Editing an antibody against a YCII-related protein

Target, a YCII-related domain-containing protein from Janthinobacterium sp. AD80: MNDYIIFMHDDTETPVDVATPAWDSYFAMLRASGRFCGGSSIDAGVCVHRSGQAREVTPHLSGYIRVQAESIDDAKRLLIGNPVLNAGGTLEIRELPQD

Starting antibody Fv: VH: EVQLVESGGGLVQPGRSLRLSCAASGFTISRSTMHWVRQAPGKGLEWVSGISNARGTTDYADSVKGRFTISRDNAKNSLYLQMNSLRAEDTALYYCAKHSLFSADDNTAKWYWGQGTLVTVSS VL: DIQMTQSPSSLSASVGDRVTITCRASQSVDISFNWFQHKPGKAPKLLIYGADVLKSGVPSRFSGSGSGTDFTLTISSLQPEDFATYYCQQRYEITRLTFGQGTKLEIK

Co-folded model of the target and the binder:
Amino acid sequence: MNDYIIFMHDDTETPVDVATPAWDSYFAMLRASGRFCGGSSIDAGVCVHRSGQAREVTPHLSGYIRVQAESIDDAKRLLIGNPVLNAGGTLEIRELPQD
Amino acid sequence: EVQLVESGGGLVQPGRSLRLSCAASGFTISRSTMHWVRQAPGKGLEWVSGISNARGTTDYADSVKGRFTISRDNAKNSLYLQMNSLRAEDTALYYCAKHSLFSADDNTAKWYWGQGTLVTVSS
Amino acid sequence: DIQMTQSPSSLSASVGDRVTITCRASQSVDISFNWFQHKPGKAPKLLIYGADVLKSGVPSRFSGSGSGTDFTLTISSLQPEDFATYYCQQRYEITRLTFGQGTKLEIK
Repeated sequence: MNDYIIFMHDDTETPVDVATPAWDSYFAMLRASGRFCGGSSIDAGVCVHRSGQAREVTPHLSGYIRVQAESIDDAKRLLIGNPVLNAGGTLEIRELPQD
Repeated sequence: EVQLVESGGGLVQPGRSLRLSCAASGFTISRSTMHWVRQAPGKGLEWVSGISNARGTTDYADSVKGRFTISRDNAKNSLYLQMNSLRAEDTALYYCAKHSLFSADDNTAKWYWGQGTLVTVSS
Repeated sequence: DIQMTQSPSSLSASVGDRVTITCRASQSVDISFNWFQHKPGKAPKLLIYGADVLKSGVPSRFSGSGSGTDFTLTISSLQPEDFATYYCQQRYEITRLTFGQGTKLEIK
């Protein structure tokens, strides 16, 4: 099992309210899968650069989850029912090296 | 750290108006679904109004619809409840509340409440 | 509107008793359902979320069950600090929350 972080981007053209039952159902599935390793919403922030001139934060980043899966293709199966994906947002899967 | 601090409560006569404020810190209020909840003396918790995180869609309990208006000021990171045509039955402790859309674990299944601000409507 | 009806409205019990409180929704709320404990002068405290998930720091004598329309909160052995008012709450709707009318649990 490999460790993955999945960033959720609310990058739709028009804001979309996601129904609370969709989140509750999704997290119930993740908890039941035994593969959920936590997550959080992501709010405002800053970038810091030694020059004092930093780029802006990623504008539509709204949250992350962490999961264990056998591969990226396996991790994609854990995206079924994800409310951000279903609303037309973008999910970004990255592997976190264990060693 | 998430904090919610209500203010603006007080003693008012029936028919008058009052505006409650909720100053938020530790999160961006415009990205959150926010609520007003009240408790009249000797009564239960009553949801009063809410405003959605993405579109800012508002909704109201039937008992206050047409008289109360929920709003937020993103620049001040604050939530408001404008209460018009106040009645004796509006007497209550008013809470500002936030909940996480993520109900995945203890870190994401959090509810935040202010300490409440008391509104007394009497002659 | 989704209406939440708690039963009973009030209850007298002794320390050590097992207590059961029920809540019925007027339509399905799936598992988008919470139990709160509320004591005078304090903010409501979340006990159970997702119908049956015990919040960290809440004693294991509390448990929740149900889905859809019928939900139950159980306290297996009452303690002195458990005397409070208990509320069920739906969070199924986008902007609307609905609380039950509350169950006041009093010491006998």

The site spans a loop around D17, a helix carrying W23, D24 and F27, and a strand running through G39 to S41, followed by I42 and D43. Target residues have no prefix, while H: and L: mark the antibody's heavy and light chains, each numbered sequentially. Initially, CDR-H1 meets D43, CDR-H2 meets D17, CDR-H3 bridges helix and strand, and the light chain gathers around T20, P21 and D24.

Each step edits the template, meaning the best design so far. All structures and binding outcomes here are predicted, not measured.

1. True or false: T to I at position H:57, F to L at H:102, R to I at L:91 and Y to H at L:92 would together outperform the template. False, they are predicted to underperform. L:I91 still meets T20 but cannot replace arginine's salt bridge to D24, a plausible cause. H:L102 keeps F27, trading M8, W23, S40 and S41 for F36 and G39, and CDR-H3 loses its hydrogen bonds to target R31. Contacts at the other edited positions hardly change.

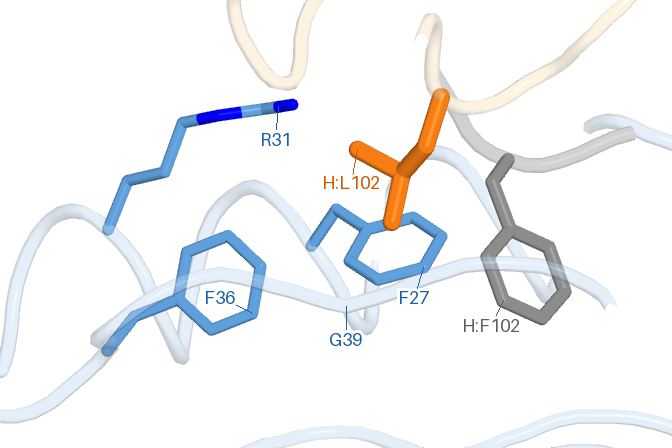
F to L at H:102 near target F27, R31, F36 and G39, with the old binder overlaid on the new pose, the old side chain gray, the new orange and the target blue. Only one of the repeated predictions is pictured each time, with dashes for its possible hydrogen bonds; the discussion ignores those that don't recur across predictions.

2. Do S to G at position H:30, N to S at H:53 and N to G at H:107 improve binding? Yes, the prediction improves. Before and after, H:53 only grazes D17 and the other two make no lasting contact. Elsewhere, H:F102 gains G39, while its loop neighbours release target F27 and R31. These contacts do not explain the gain, though glycine may allow more comfortable loop shapes. All three edits enter the template.

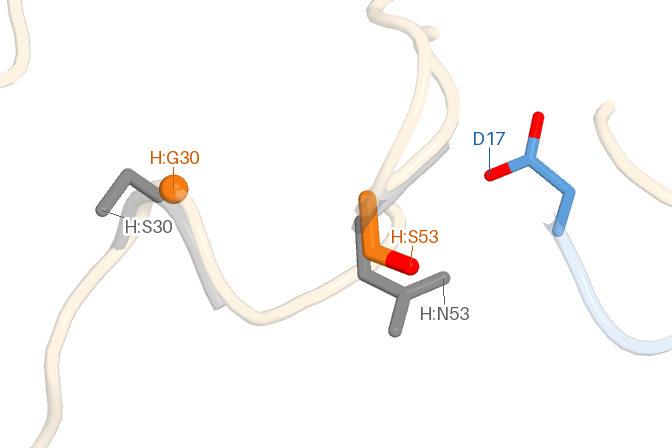
N to S at H:53 and S to G at H:30, with target D17.

3. Judge the variant with F to L at position H:102, W to D at H:111 and K to A at L:55: does binding drop? No, predicted binding holds steady. Leucine lies against F27, G39 and S40 as phenylalanine does, suggesting that this patch accepts either hydrophobic side chain. Neither of the other positions engages the target, and the template stays.

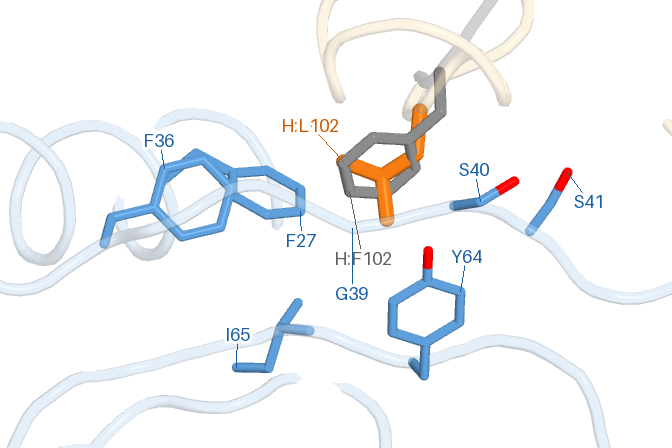
F to L at H:102, beside target F27, G39 and S40.

4. Is binding diminished by V to L at position L:53, R to E at L:91, Y to G at L:92 and E to M at L:93? Yes, greatly diminished in the prediction. In the template, L:R91 holds T20 and L:Y92 rests against P21. The variant cannot be placed reliably, so its contacts are unknown. An acid near D24 and the loss of a ring against proline are both plausible liabilities.

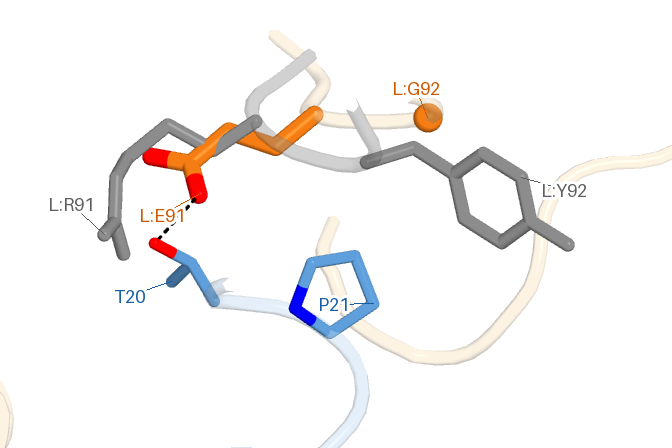
R to E at L:91 and Y to G at L:92, with target T20 and P21.

5. Does the antibody bind better with F to L at position H:102, T to G at H:108 and W to D at H:111? No, computed binding is about the same. Leucine again preserves the contacts with F27, G39 and S40. H:108 and H:111 have no stable target partner in either form, which may explain their tolerance. None of these edits is kept.

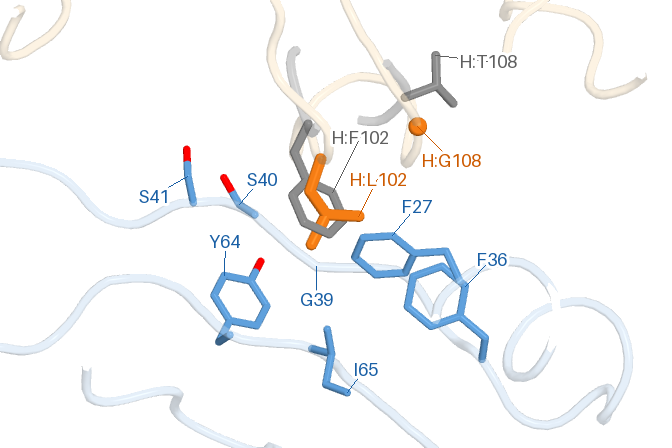
F to L at H:102 and T to G at H:108, with target F27, G39 and S40.

6. True or false: S to G at position H:52, L to V at H:101, F to S at H:102 and E to D at L:93 would beat the template. False, the variant is expected to underperform. H:G52 lacks serine's hydrogen bond to D17. The shorter H:V101 keeps W23 but loses F27, and small, polar H:S102 only brushes the surface. Thinner hydrophobic cover over F27 probably contributes, although no edit is isolated.

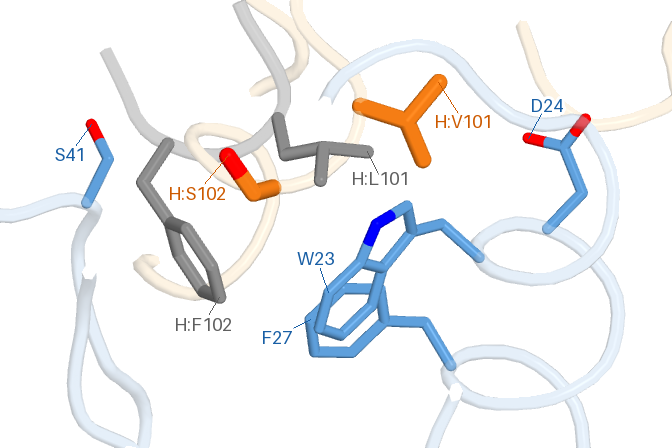
F to S at H:102 and L to V at H:101 near target W23, D24, F27 and S41, with the old binder overlaid on the new pose.

7. Does F to L at position H:102 improve binding on its own? No, it is predicted to be roughly neutral. Leucine retains F27, G39 and S40 and adds a backbone-to-backbone hydrogen bond with S41, while the L:E93 backbone bonds to T20. The extra bonds bring no clear advantage, but the aromatic ring appears dispensable. The template keeps phenylalanine.

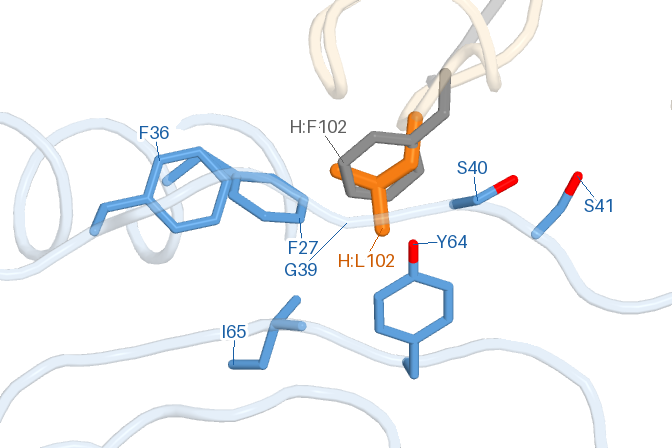
F to L at H:102, with target F27, G39, S40 and S41.

8. Judge the variant with A to L at position H:54, R to K at H:55 and S to G at L:32: does binding drop? Yes, modelled binding drops sharply. In the template, H:A54 and H:R55 lie along P15 and D17, bonding to D17 through their backbones, and L:S32 hydrogen-bonds to D24. No trustworthy arrangement emerges for the variant. Removing the serine hydroxyl may be responsible, as may disturbing CDR-H2.

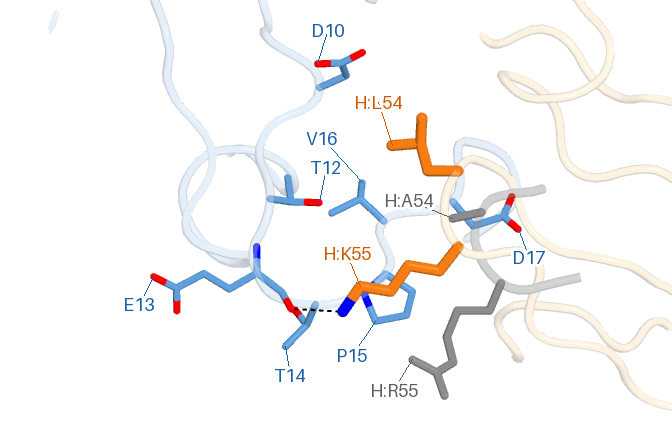
A to L at H:54 and R to K at H:55, with target P15, V16 and D17.

9. Is binding diminished by A to Y at position H:54, H to Y at H:99, F to L at H:102 and K to R at H:110? No, predicted binding is enhanced. H:Y54 gives up alanine's hold on P15 to D17 and merely skims V16, while H:Y99 comes just within reach of V18 and D24. H:L102 keeps the same partners, and H:110 still has none. The contacts leave the gain unexplained. All four edits join the template.

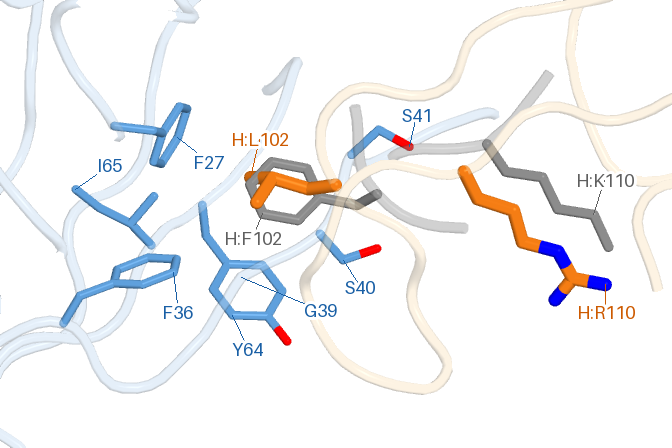
F to L at H:102 and K to R at H:110, with target F27, G39 and S40.

10. Does the antibody bind better with F to N at position H:27, R to Y at H:31 and Y to F at L:92? No, it is predicted to bind worse. H:R31 donates a hydrogen bond to the I42 backbone, whereas tyrosine finds no lasting contact. That loss is the most visible suspect, since L:F92 still covers P21 and H:27 stays marginal to D43.

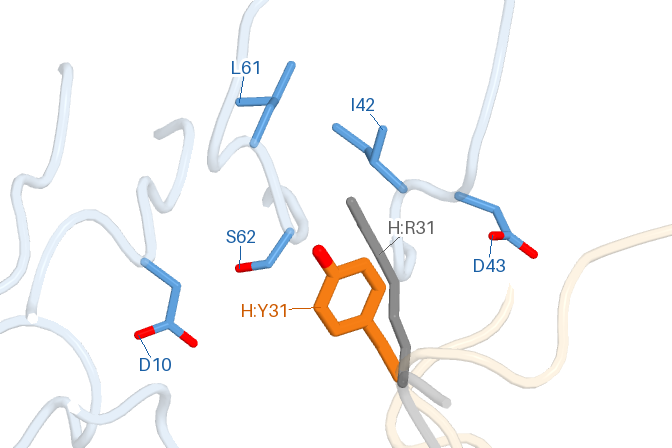
R to Y at H:31, with target I42, D43 and L61.

11. True or false: L to A at position H:102, S to N at L:32 and I to P at L:94 would outperform the template. False, they are computed to underperform. H:A102 no longer reaches F27 or G39, echoing the serine of step 6. L:N32 keeps the bond to D24 and adds P21, which L:Y92 releases, while L:P94 trades A19 and T20 for P21. Lost bulk at H:102 is a likely cost, though the light-chain changes may share the blame.

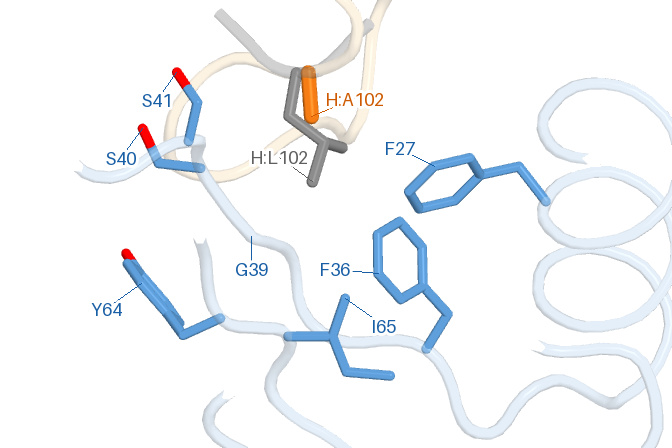
L to A at H:102, with target F27, G39, S40 and S41.

12. Does S to Y at position L:32 improve binding? No, it makes predicted binding far worse. Serine offers D24 a hydrogen bond from a very short side chain, and with tyrosine the complex has no dependable model. Because asparagine keeps that bond in step 11, a reasonable inference is that this spot has room for a compact donor but not a large ring.

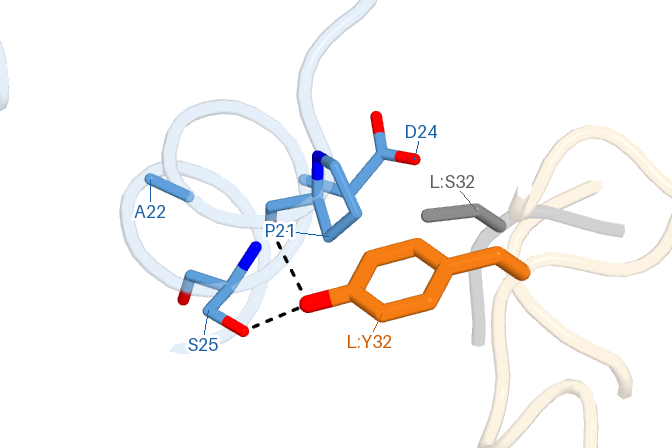
S to Y at L:32, with target P21, A22, D24 and S25.

13. Judge the variant with R to S at position L:91: does binding drop? Yes, it drops steeply in the prediction. Arginine forms a salt bridge with D24 and a hydrogen bond to the A19 backbone, and serine makes neither. H:T33 and L:I94 also let go of D17, and new CDR-H2 contacts there do not compensate. This lone edit suggests that arginine's reach and charge matter, consistent with steps 1 and 4.

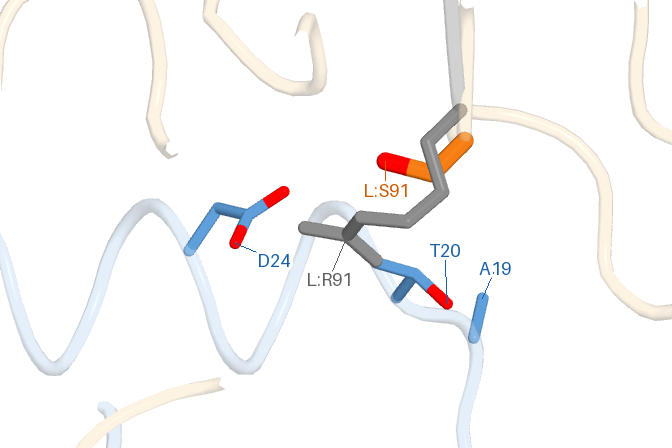
R to S at L:91, with target A19, T20 and D24.

14. Is binding diminished by K to A at position L:55? No, modelled binding is enhanced. Neither residue has a steady target contact, so the effect is presumably indirect: H:T33 and H:Y99 now settle against A19, and H:S53 bonds to the V18 backbone. The same edit is part of the tie in step 3, so its value may depend on context. It enters the template.

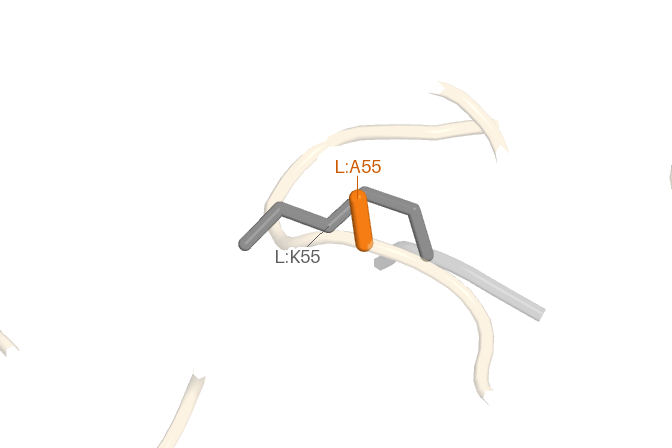
K to A at L:55, with no target residue near enough to draw.

15. Does the antibody bind better with Y to E at position H:99, G to F at H:107, Y to T at L:49 and V to I at L:53? No, it is expected to bind far worse. H:F107 leans on G38 and G39 and bonds to target R31, but forfeits glycine's backbone pairing with G39. H:L102 and H:D105 lose their backbone pairing too, suggesting that the ring displaces CDR-H3 from the strand. H:E99 also loosens the contact with A19, while the light-chain contacts change little. The template stands.

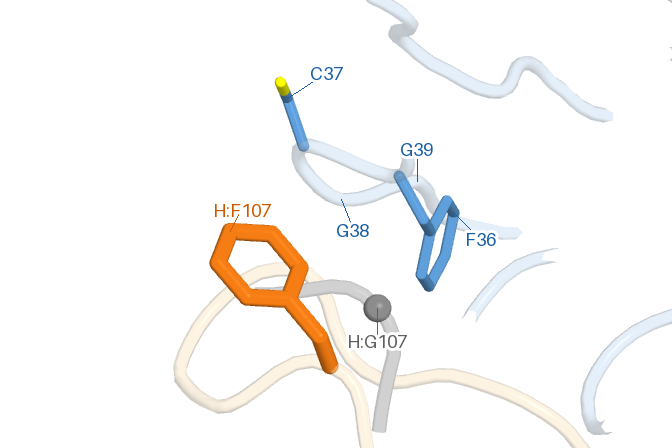
G to F at H:107, with target F36, C37, G38 and G39.

The best design comes from step 14 and is predicted to bind far better than the start. It carries H:G30, H:S53, H:Y54, H:Y99, H:L102, H:G107, H:R110 and L:A55.

Its sequence: VH: EVQLVESGGGLVQPGRSLRLSCAASGFTIGRSTMHWVRQAPGKGLEWVSGISSYRGTTDYADSVKGRFTISRDNAKNSLYLQMNSLRAEDTALYYCAKYSLLSADDGTARWYWGQGTLVTVSS VL: DIQMTQSPSSLSASVGDRVTITCRASQSVDISFNWFQHKPGKAPKLLIYGADVLASGVPSRFSGSGSGTDFTLTISSLQPEDFATYYCQQRYEITRLTFGQGTKLEIK

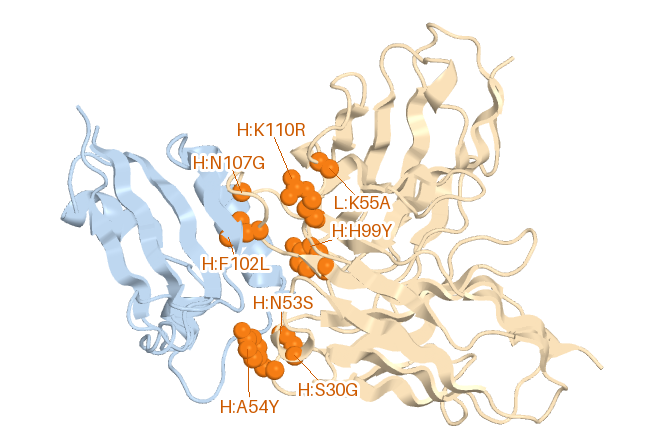
The whole final complex, with the target pale blue, the antibody pale orange and side chains that differ from the start as orange spheres.

For this target, the predictions favor meeting D24 with arginine at L:91 and a small hydrogen-bond donor, serine, at L:32. Single edits support both choices. Around W23 and F27 they favor substantial hydrophobic side chains: leucine at H:101, and leucine or phenylalanine at H:102. CDR-H3 also pairs its backbone with G39 and S41, apparently helped by glycine at H:107, while H:D105 forms a salt bridge with R66.

The remaining preferences rest on grouped edits or modelled contacts alone. They include hydroxyls at H:33 and H:53 for D17, threonine at H:28 for D43, arginine at H:31 for the I42 backbone, and aromatic rings at L:92 and H:99 for P21 and A19. Away from the interface, alanine at L:55 is favored in the final setting. The predictions argue against a short or acidic residue at L:91, a tiny one at H:102, and bulky rings at L:32 or, less certainly, H:107.